User: The target is a type II toxin-antitoxin system RelE/ParE family toxin.

Target sequence: MIVGFRDDWLRTFFVDDVRSRNIPYDLEARLFRKLQMIDDAATDQDLRVPPSNHFEKLRGNLAGLHSIRVNQQWRLIFRWDGTRGEADGIYLDDHSYR

Starting minibinder sequence: DLEDFEVPVLYHGRLYKAKYKDGILYVEDEKGNIYSAPMSDKDYRKMVKLVKQLIKVLKNFKSEEDKDKAIELKYALGGHAMKVLSQ

Folding the sequences together gives this model.
């Protein structure tokens, strides 16, 4: 379950179907699917499938955060509490600049 | 003005049939067992968005990319359906 968003434009996109200039038009359908998967997840196993999610725990300065891929360029980053099934502080990241 | 639907979904690698009719979600497992729960307008609207994407992909199915997209959609739908049943 998503309990918090970092950016309000991502929240209104998911909750209210409000488009944002921060979201490429061709990403919207897949972004919605990934957000819905995270919102519906109760356990780590729910995020490990499909394998294209590439659900992983981040390291270094992002330690304590998790990610799933939206596509080859974009990922969602969030704090994941696997015991409570809660994702907090979720944001859309342009992975191509890393 | 809610639209009825019936689509294949995936949950933890298993295939289910998800059906919506008259405010109720029905989920049939591989053994033919049927589970049901009422579906809120909010959960219905989110599910219909995914259902429309899946129907579009299946109608225009041409490539390995479409296969991967359909699998991803079936998992998104399956996770949502199971959450609805657990409420």
């Amino acid at each position: 379950m998503i309990v918090g968003f970092r950016d309000d434009w991502l929240r209104t996109f998911f909750v209210d179907d409000v488009r944002s200039r921060n979201i490429p038009y061709d990403l919207e359908a897949r972004l919605f699917r990934k957000l819905q998967m995270i919102d519906d997840a109760a356990t780590d196993q729910d995020l490990r499938v499909p394998p294209s999610n590439h659900f992983e725990k981040l390291r270094g300065n992002l330690a304590g955060l998790h990610s799933i891929r939206v596509n080859q360029q974009w990922r969602l980053i969030f704090r994941w509490d696997g015991t409570r099934g809660e994702a907090d502080g979720i944001y859309l990241d342009d992975h191509s600049y890393r | 003005d809610l639209e009825d639907f019936e689509v294949p979904v995936l949950y933890h690698g298993r295939l289910y049939k998800a059906k919506y009719k008259d405010g109720i979600l029905y989920v049939e497992d591989e053994k033919g067992n049927i589970y049901s729960a009422p579906m809120s307008d909010k959960d219905y609207r989110k599910m219909v968005k995914l259902v429309k994407q899946l129907i579009k992909v299946l109608k225009n199915f041409k490539s390995e990319e479409d296969k991967d997209k359909a699998i991803e959609l079936k998992y998104a739908l399956g996770g949502h359906a199971m959450k609805v049943l657990s409420q």

Model: Every structure and every effect on binding described here comes from computation, not experiment.

User: What happens with serine in place of the binder's Leu50 and isoleucine in place of its Gln53?

Model: The pair is predicted to be very harmful. In the starting binder's first helix, Leu50 rests against target Phe32, Arg33 and Gln36, while Gln53 touches target Ala29 and hydrogen-bonds to Arg33. The mutant has no reliable modelled pose. Serine offers less nonpolar surface and isoleucine's side chain cannot hydrogen-bond, so either could be responsible.

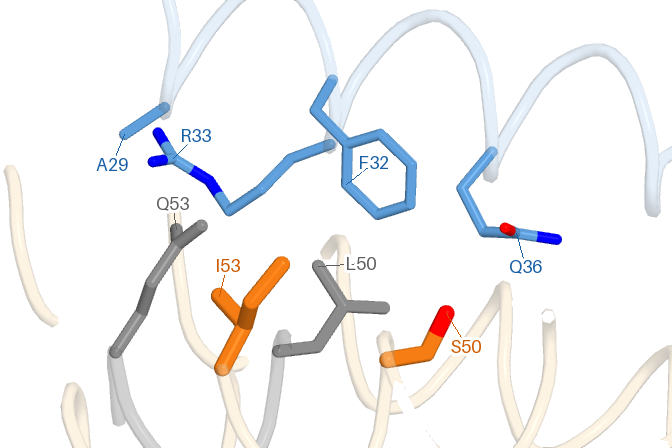
Serine in place of Leu50 and isoleucine in place of Gln53, with old side chains gray, new ones orange, and target Ala29, Phe32, Arg33 and Gln36 blue. Throughout, dashed lines are the polar contacts of just the one model drawn; the text follows the consensus of the predictions, so the two can differ.

User: What about glutamate in place of Lys83?

Model: This mutant underperforms badly in silico. Lys83, on the binder's second helix, forms a salt bridge with target Asp40. Glutamate still touches that aspartate, but now sets one negative charge beside another, and repulsion is the likely cost.

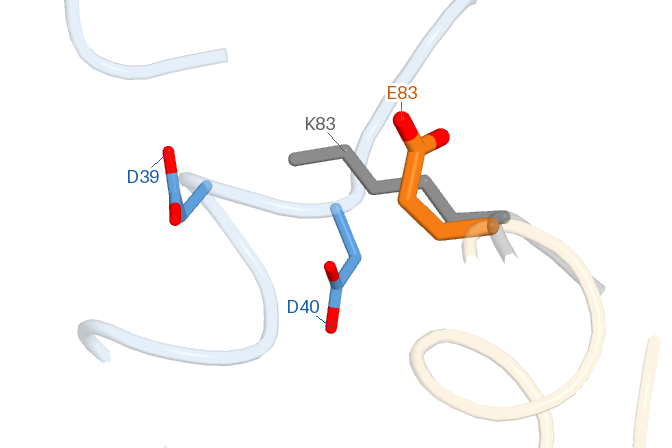
Glutamate in place of Lys83, beside target Asp39 and Asp40.

User: And glutamate in place of Lys46, with histidine in place of Glu72?

Model: Together they are predicted to be highly harmful. Binder Lys46, in the first helix, hydrogen-bonds to the backbone of target Phe14 and lies against Phe32 and Gln36. Binder Glu72, in the second, pairs with the target's positive Arg30, Arg33 and Lys34. Both edits change charge at the interface, but the mutant cannot be placed with confidence, so its contacts are unknown.

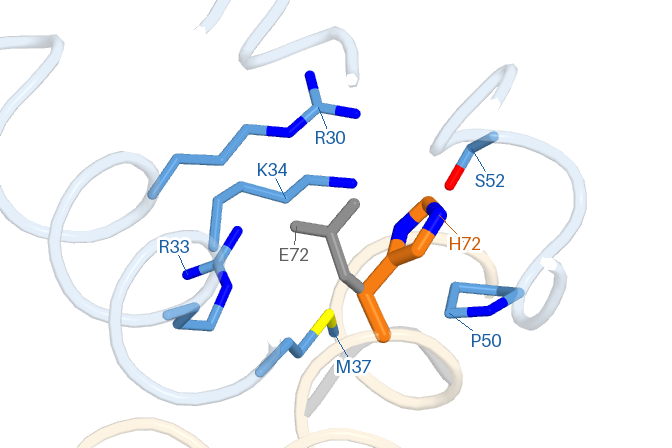
Histidine in place of Glu72, overlaid on the earlier design's pose near target Arg30, Arg33 and Lys34.

User: How does glutamate in place of Asp68 fare?

Model: It is predicted to be helpful, and this mutant replaces the start as the working design. The edit lengthens an acidic side chain on the second helix by one carbon. Neither version holds a steady contact with the target in this comparison, so the contacts do not explain the gain.

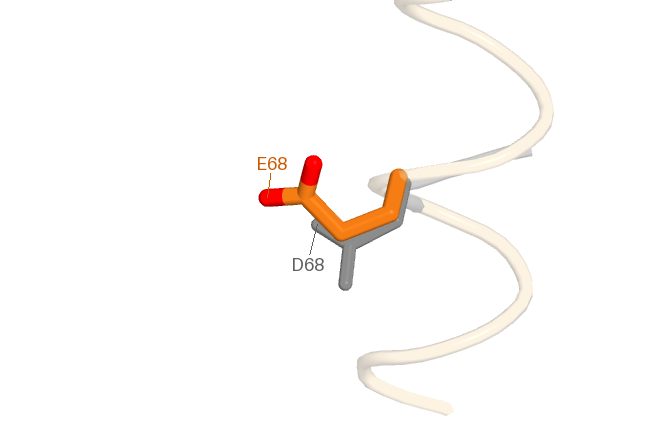
Glutamate in place of Asp68, with no target residue near enough to draw.

User: What comes of glutamate in place of Asp4 and methionine in place of Leu77?

Model: The mutant outperforms the working design in silico, so both edits are carried forward alongside Glu68. Binder position 4 lies in a loop and position 77 in the second helix. Neither touches the target consistently, before or after, which leaves open both the reason and which edit matters.

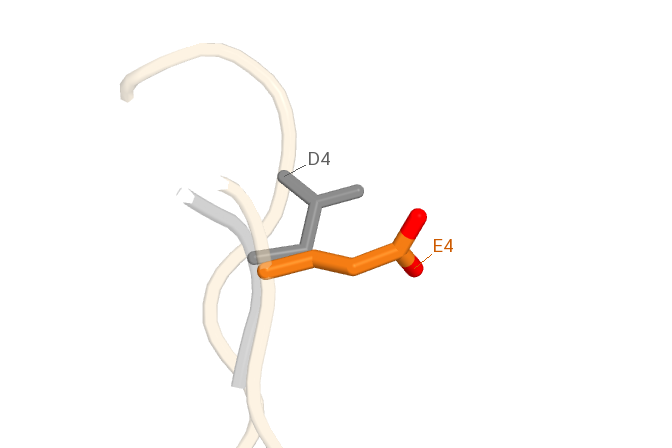
Glutamate in place of Asp4, with no target residue within drawing range.

User: Suppose the binder has glutamate in place of Leu73 and aspartate in place of Gly79.

Model: That combination is predicted to be very harmful. Both sit on the second helix. Leu73 leans on target Arg33, and glutamate keeps that contact while adding a salt bridge, although binder Gln53 stops packing against the same arginine. Gly79 only grazes target Asp40, whereas aspartate brushes Met37, Asp40, Asp46 and Val49. An acid so near the target's own acids may outweigh the new bridge, but the two effects are not separated.

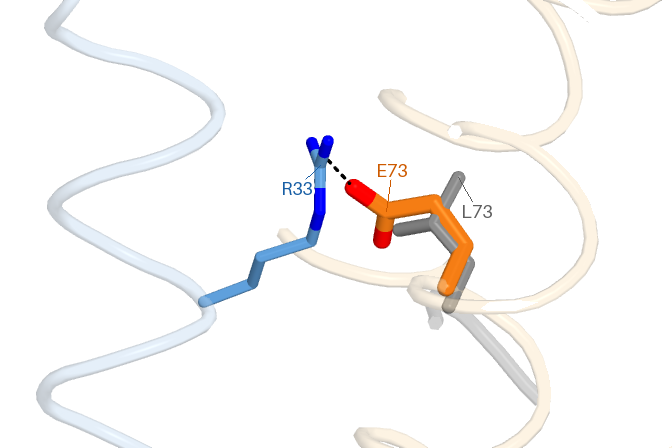
Glutamate in place of Leu73, next to target Arg33.

User: What about arginine in place of Tyr11, plus glutamate in place of Gln53?

Model: In silico, this mutant underperforms by a wide margin. On the binder's first strand, arginine turns Tyr11's faint contact with target Asp46 into a salt bridge, and binder Lys83 gains one with target Asp39. However, Gln53 hydrogen-bonds to target Arg33 and the Ala29 backbone, and glutamate scarcely reaches either. It lacks glutamine's hydrogen-bond donor, which may cost more than the added charge pairs return.

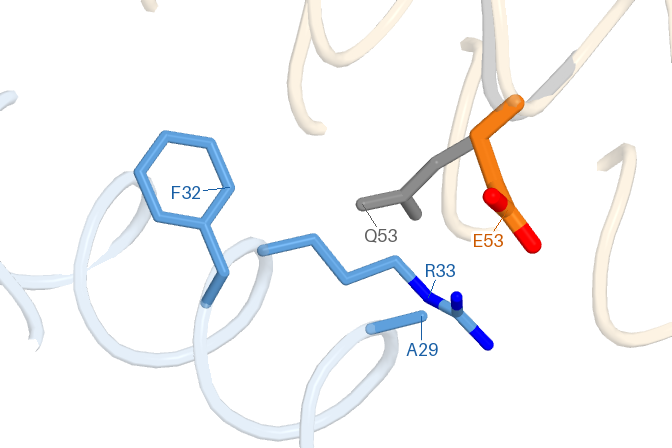
Glutamate in place of Gln53, with target Ala29, Phe32 and Arg33.

User: How about isoleucine in place of Lys46 and arginine in place of Ala76?

Model: These edits are predicted to be severely harmful, and no dependable pose emerges. Isoleucine cannot reproduce the lysine's hydrogen bond to the target's Phe14 backbone. Ala76, on the binder's second helix, sits against target Met37, where arginine may be too large. Either change could account for the loss.

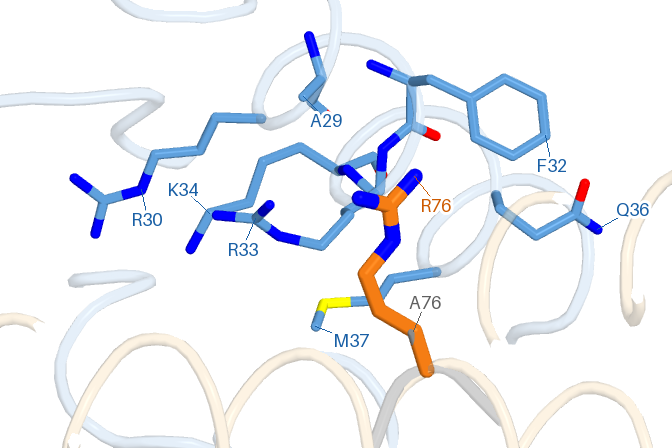
Arginine in place of Ala76, laid onto the earlier design's pose by target Arg33, Gln36 and Met37.

User: What do tryptophan in place of Lys49 and asparagine in place of Lys83 do?

Model: They make a mutant that greatly underperforms in silico. Lys49, on the binder's first helix, forms a salt bridge with target Asp17 and touches Phe32. Tryptophan gives up the bridge and lies against target Ala29 and Phe32. Meanwhile binder Lys46 and Leu50 lose their hold on Phe32, and Lys46 trades the target's Phe14 backbone for Asp39. Asparagine stays against target Asp40 and hydrogen-bonds to it. The bulky ring may unsettle its neighbours, though this pair alone cannot establish that.

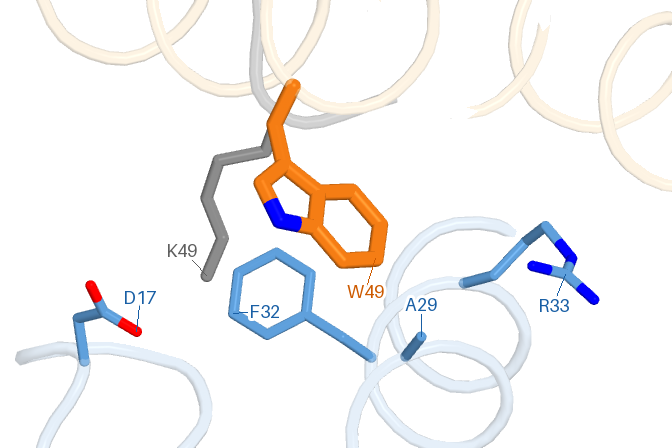
Tryptophan in place of Lys49, among target Asp17, Ala29, Phe32 and Arg33.

User: And arginine in place of Gln53?

Model: This edit is predicted to be very harmful. Arginine still touches target Ala29, but loses glutamine's hydrogen bonds to that residue's backbone and to Arg33. It also brings a positive charge close to target Arg33. Lost bonding and repulsion probably both contribute.

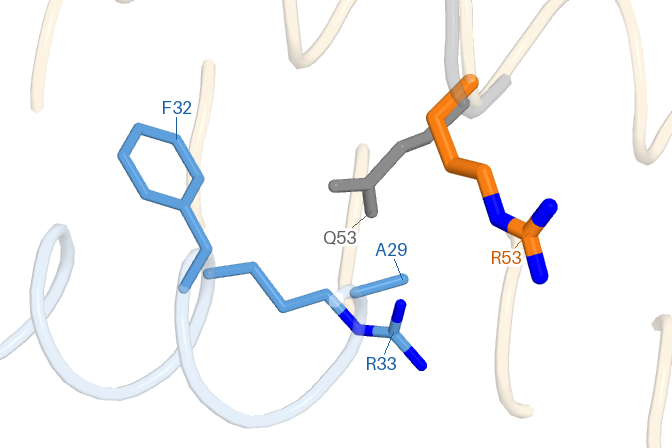
Arginine in place of Gln53, near target Ala29, Phe32 and Arg33.

User: What is the effect of asparagine in place of His80?

Model: The mutant underperforms sharply in silico. From the binder's second helix, His80 hydrogen-bonds to target Gln36 and Asp40. Asparagine is also polar, but makes only glancing contact with them, suggesting that it is too short. Binder Lys46 also leaves the target's Phe14 backbone for a salt bridge with Asp39.

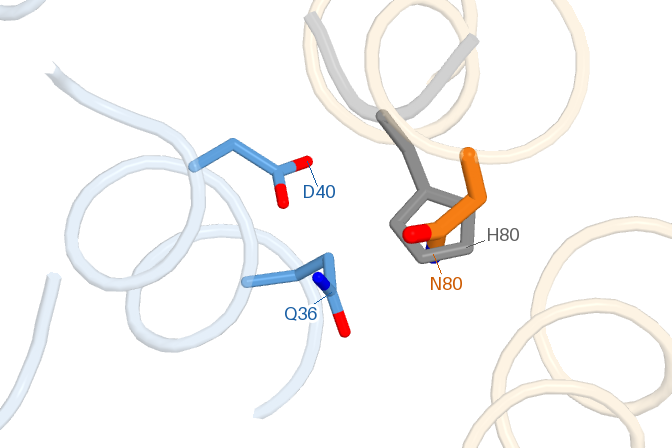
Asparagine in place of His80, with target Gln36 and Asp40.

User: What about glutamate in place of Lys46 together with asparagine in place of Glu68?

Model: A strongly harmful effect is predicted, with no trustworthy pose to inspect. Glutamate cannot donate the hydrogen bond that binder Lys46 gives the target's Phe14 backbone. In the current working design's model, binder Glu68 forms a salt bridge with target Arg30, which neutral asparagine cannot keep. Both losses are plausible causes.

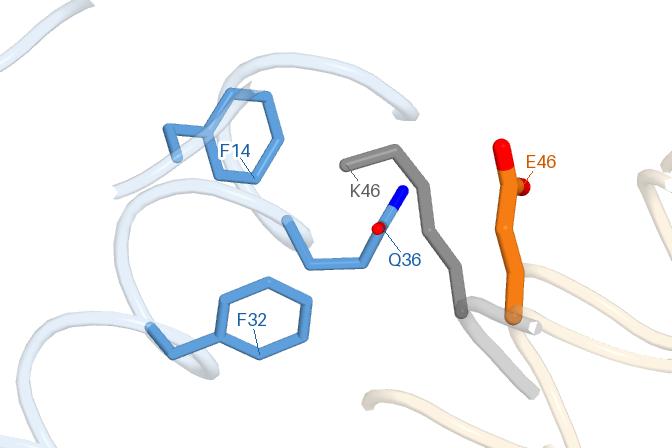
Glutamate in place of Lys46, beside target Phe14, Phe32 and Gln36.

User: How does the binder take phenylalanine in place of Ala76 and isoleucine in place of Lys83?

Model: It underperforms heavily in silico, and its position on the target becomes uncertain. Binder Ala76 ordinarily nestles against target Met37, and binder Lys83 against target Asp40. A large ring could crowd the first site, while a nonpolar branch offers little to the acid at the second. Their separate effects are unknown.

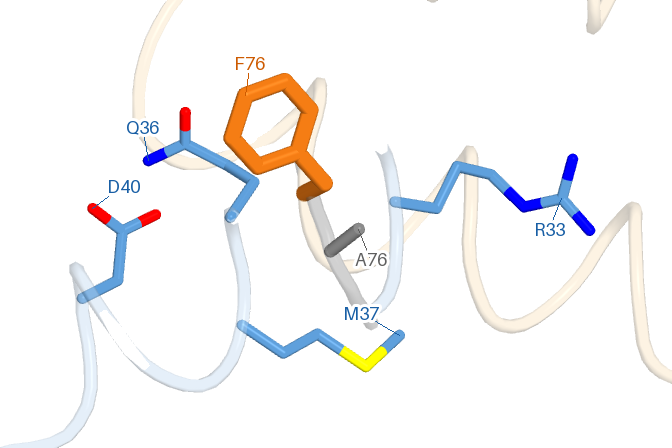
Phenylalanine in place of Ala76, near target Arg33, Gln36, Met37 and Asp40.

User: And aspartate in place of Glu72, with valine in place of Tyr75?

Model: The pair is predicted to be very harmful. The shorter acid keeps the salt bridge to target Lys34 and the hydrogen bond to Ser52, but no longer reaches Arg30 or Arg33. On the same binder helix, valine touches target Val49 and Pro50 as tyrosine does, though with a smaller side chain. The cost may come from reduced charge pairing, thinner packing or both.

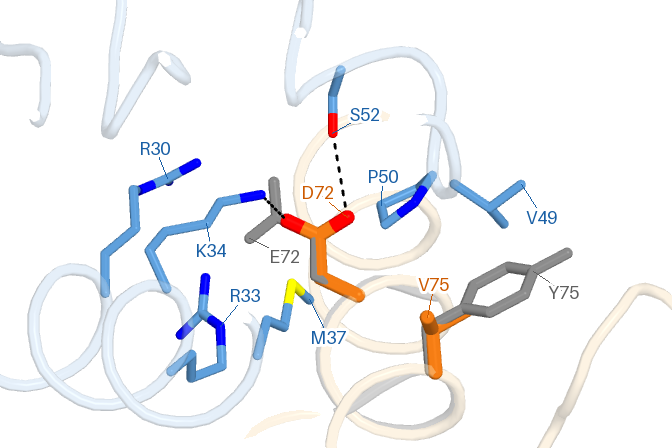
Aspartate in place of Glu72 and valine in place of Tyr75, with target Arg30, Arg33, Lys34, Val49, Pro50 and Ser52.

User: What does asparagine in place of Lys83 do by itself?

Model: It is predicted to be harmless, with about the same result as the working design, which keeps its lysine. Both side chains rest against target Asp40, so a positive charge seems dispensable here. This also points to tryptophan at binder position 49 as the likely problem in the earlier pairing.

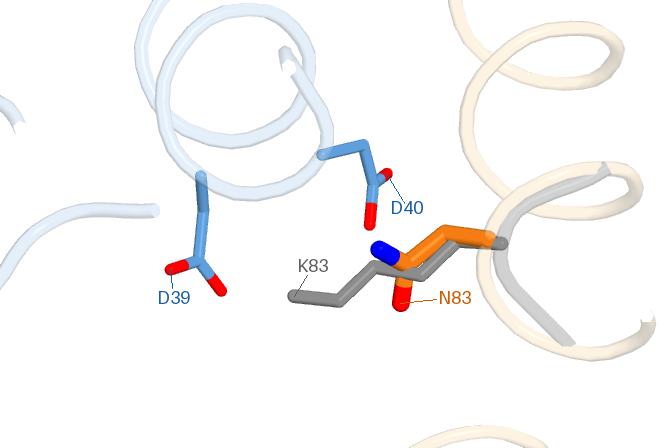
Asparagine in place of Lys83, alongside target Asp39 and Asp40.

User: What about lysine in place of Leu50?

Model: In silico, the mutant underperforms drastically and has no convincing pose. Binder Leu50 fits against target Phe32 and Arg33. Lysine would put a charge into that packing, next to an already positive arginine, which suggests the position needs a nonpolar side chain.

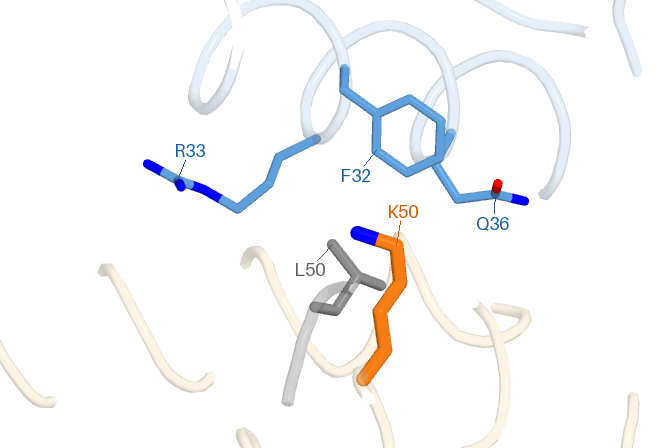
Lysine in place of Leu50, by target Phe32, Arg33 and Gln36.

User: How do aspartate in place of Lys69 and aspartate in place of Glu72 fare?

Model: Together they are predicted to be helpful, and both enter the working design. Lys69, on the binder's second helix, only skims target Arg33, whereas aspartate there forms salt bridges with Arg30 and Arg33. Binder Asp72 retains target Lys34 and Ser52 and touches Pro50, while binder Glu68 now rests on Ser52. The new Asp69 appears to take over the arginines that the shorter acid releases. This mutant also keeps Tyr75, so that handover may not be the only reason it differs from the earlier one carrying Asp72.

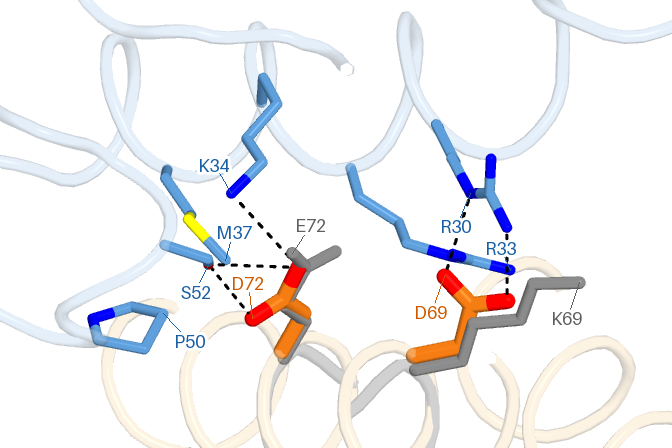
Aspartates in place of Lys69 and Glu72, with target Arg30, Arg33, Lys34, Pro50 and Ser52.

User: What happens with tyrosine in place of Lys49 and serine in place of Val57?

Model: These first-helix edits are predicted to be highly harmful. Tyrosine stays against target Phe32 but forfeits the salt bridge to Asp17, and serine loses valine's slight touch on target Arg33. Elsewhere, binder Lys46 switches from the target's Phe14 backbone to Asp39, and binder Gln53 no longer packs against Arg33. The missing bridge is a reasonable suspect, although serine could also weaken the helix.

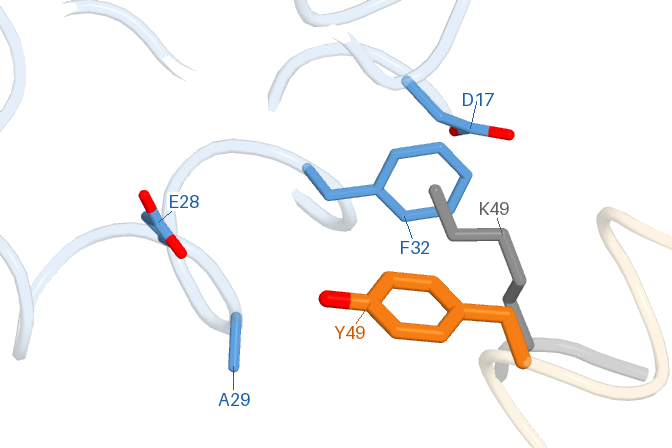
Tyrosine in place of Lys49, near target Asp17, Glu28, Ala29 and Phe32.

User: And serine in place of Lys49, with isoleucine in place of Tyr75?

Model: This mutant underperforms the working design by a large margin in silico. Serine touches target Phe32 without bridging to Asp17, and isoleucine still meets target Val49 and Pro50. Packing also lapses between binder His12, Gln53 and Glu68 and target Gln45, Arg33 and Ser52, respectively. Small and large replacements for Lys49 alike appear in poor mutants, hinting that its charge matters, but each comes with a second edit.

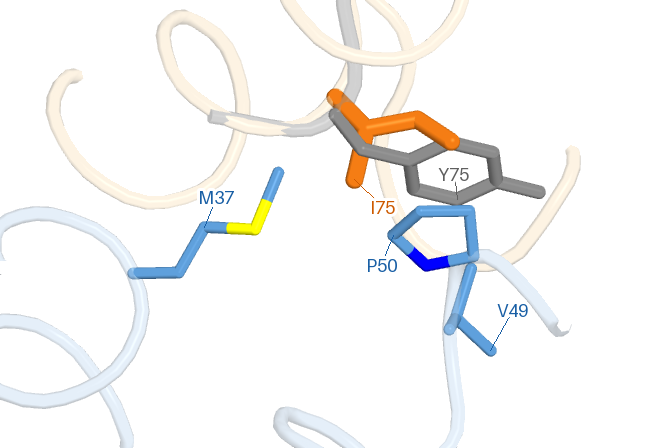
Isoleucine in place of Tyr75, beside target Met37, Val49 and Pro50.

User: Which design comes out best overall?

Model: The working design, which far outperforms the start in silico and has a confidently predicted interface. It carries glutamate in place of both Asp4 and Asp68, aspartate in place of both Lys69 and Glu72, and methionine in place of Leu77.

Its sequence is: DLEEFEVPVLYHGRLYKAKYKDGILYVEDEKGNIYSAPMSDKDYRKMVKLVKQLIKVLKNFKSEEDKEDAIDLKYAMGGHAMKVLSQ

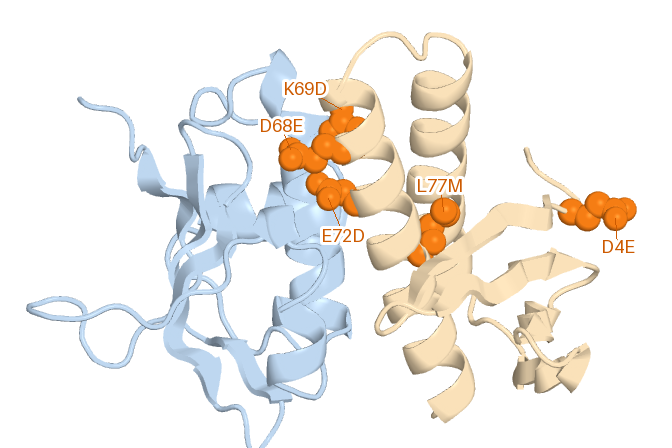
The whole final complex, with the target pale blue, the binder pale orange and the side chains that differ from the start as orange spheres.

User: What does this target want from a binder?

Model: The predictions favor acidic side chains facing the target's Arg30, Arg33 and Lys34, supplied best here by binder Asp69 and Asp72 together. Further along that helix, they favor His80, with the reach to hydrogen-bond to target Gln36 and Asp40, and accept lysine or asparagine at position 83. A small Ala76 against target Met37 and a broad Tyr75 over target Val49 and Pro50 also look preferable, though that evidence comes from paired edits.

On the binder's first helix, the models favor nonpolar Leu50 against target Phe32 and neutral, hydrogen-bonding Gln53 beside target Arg33. Paired edits suggest keeping binder Lys46 for the target's Phe14 backbone and binder Lys49 for target Asp17. Binder Tyr11 and His12 add hydrogen bonds to target Asp46. Binder Glu68 and the pair of Glu4 and Met77 are favored too, without a clear structural reason.

The predictions argue against positive charge at binder positions 50 and 53, negative charge near target Asp40, a shorter side chain at 80 and, more tentatively, bulk at 76. An added salt bridge is not enough on its own, since several mutants gain one, lose existing packing or hydrogen bonds, and are predicted to bind much more weakly.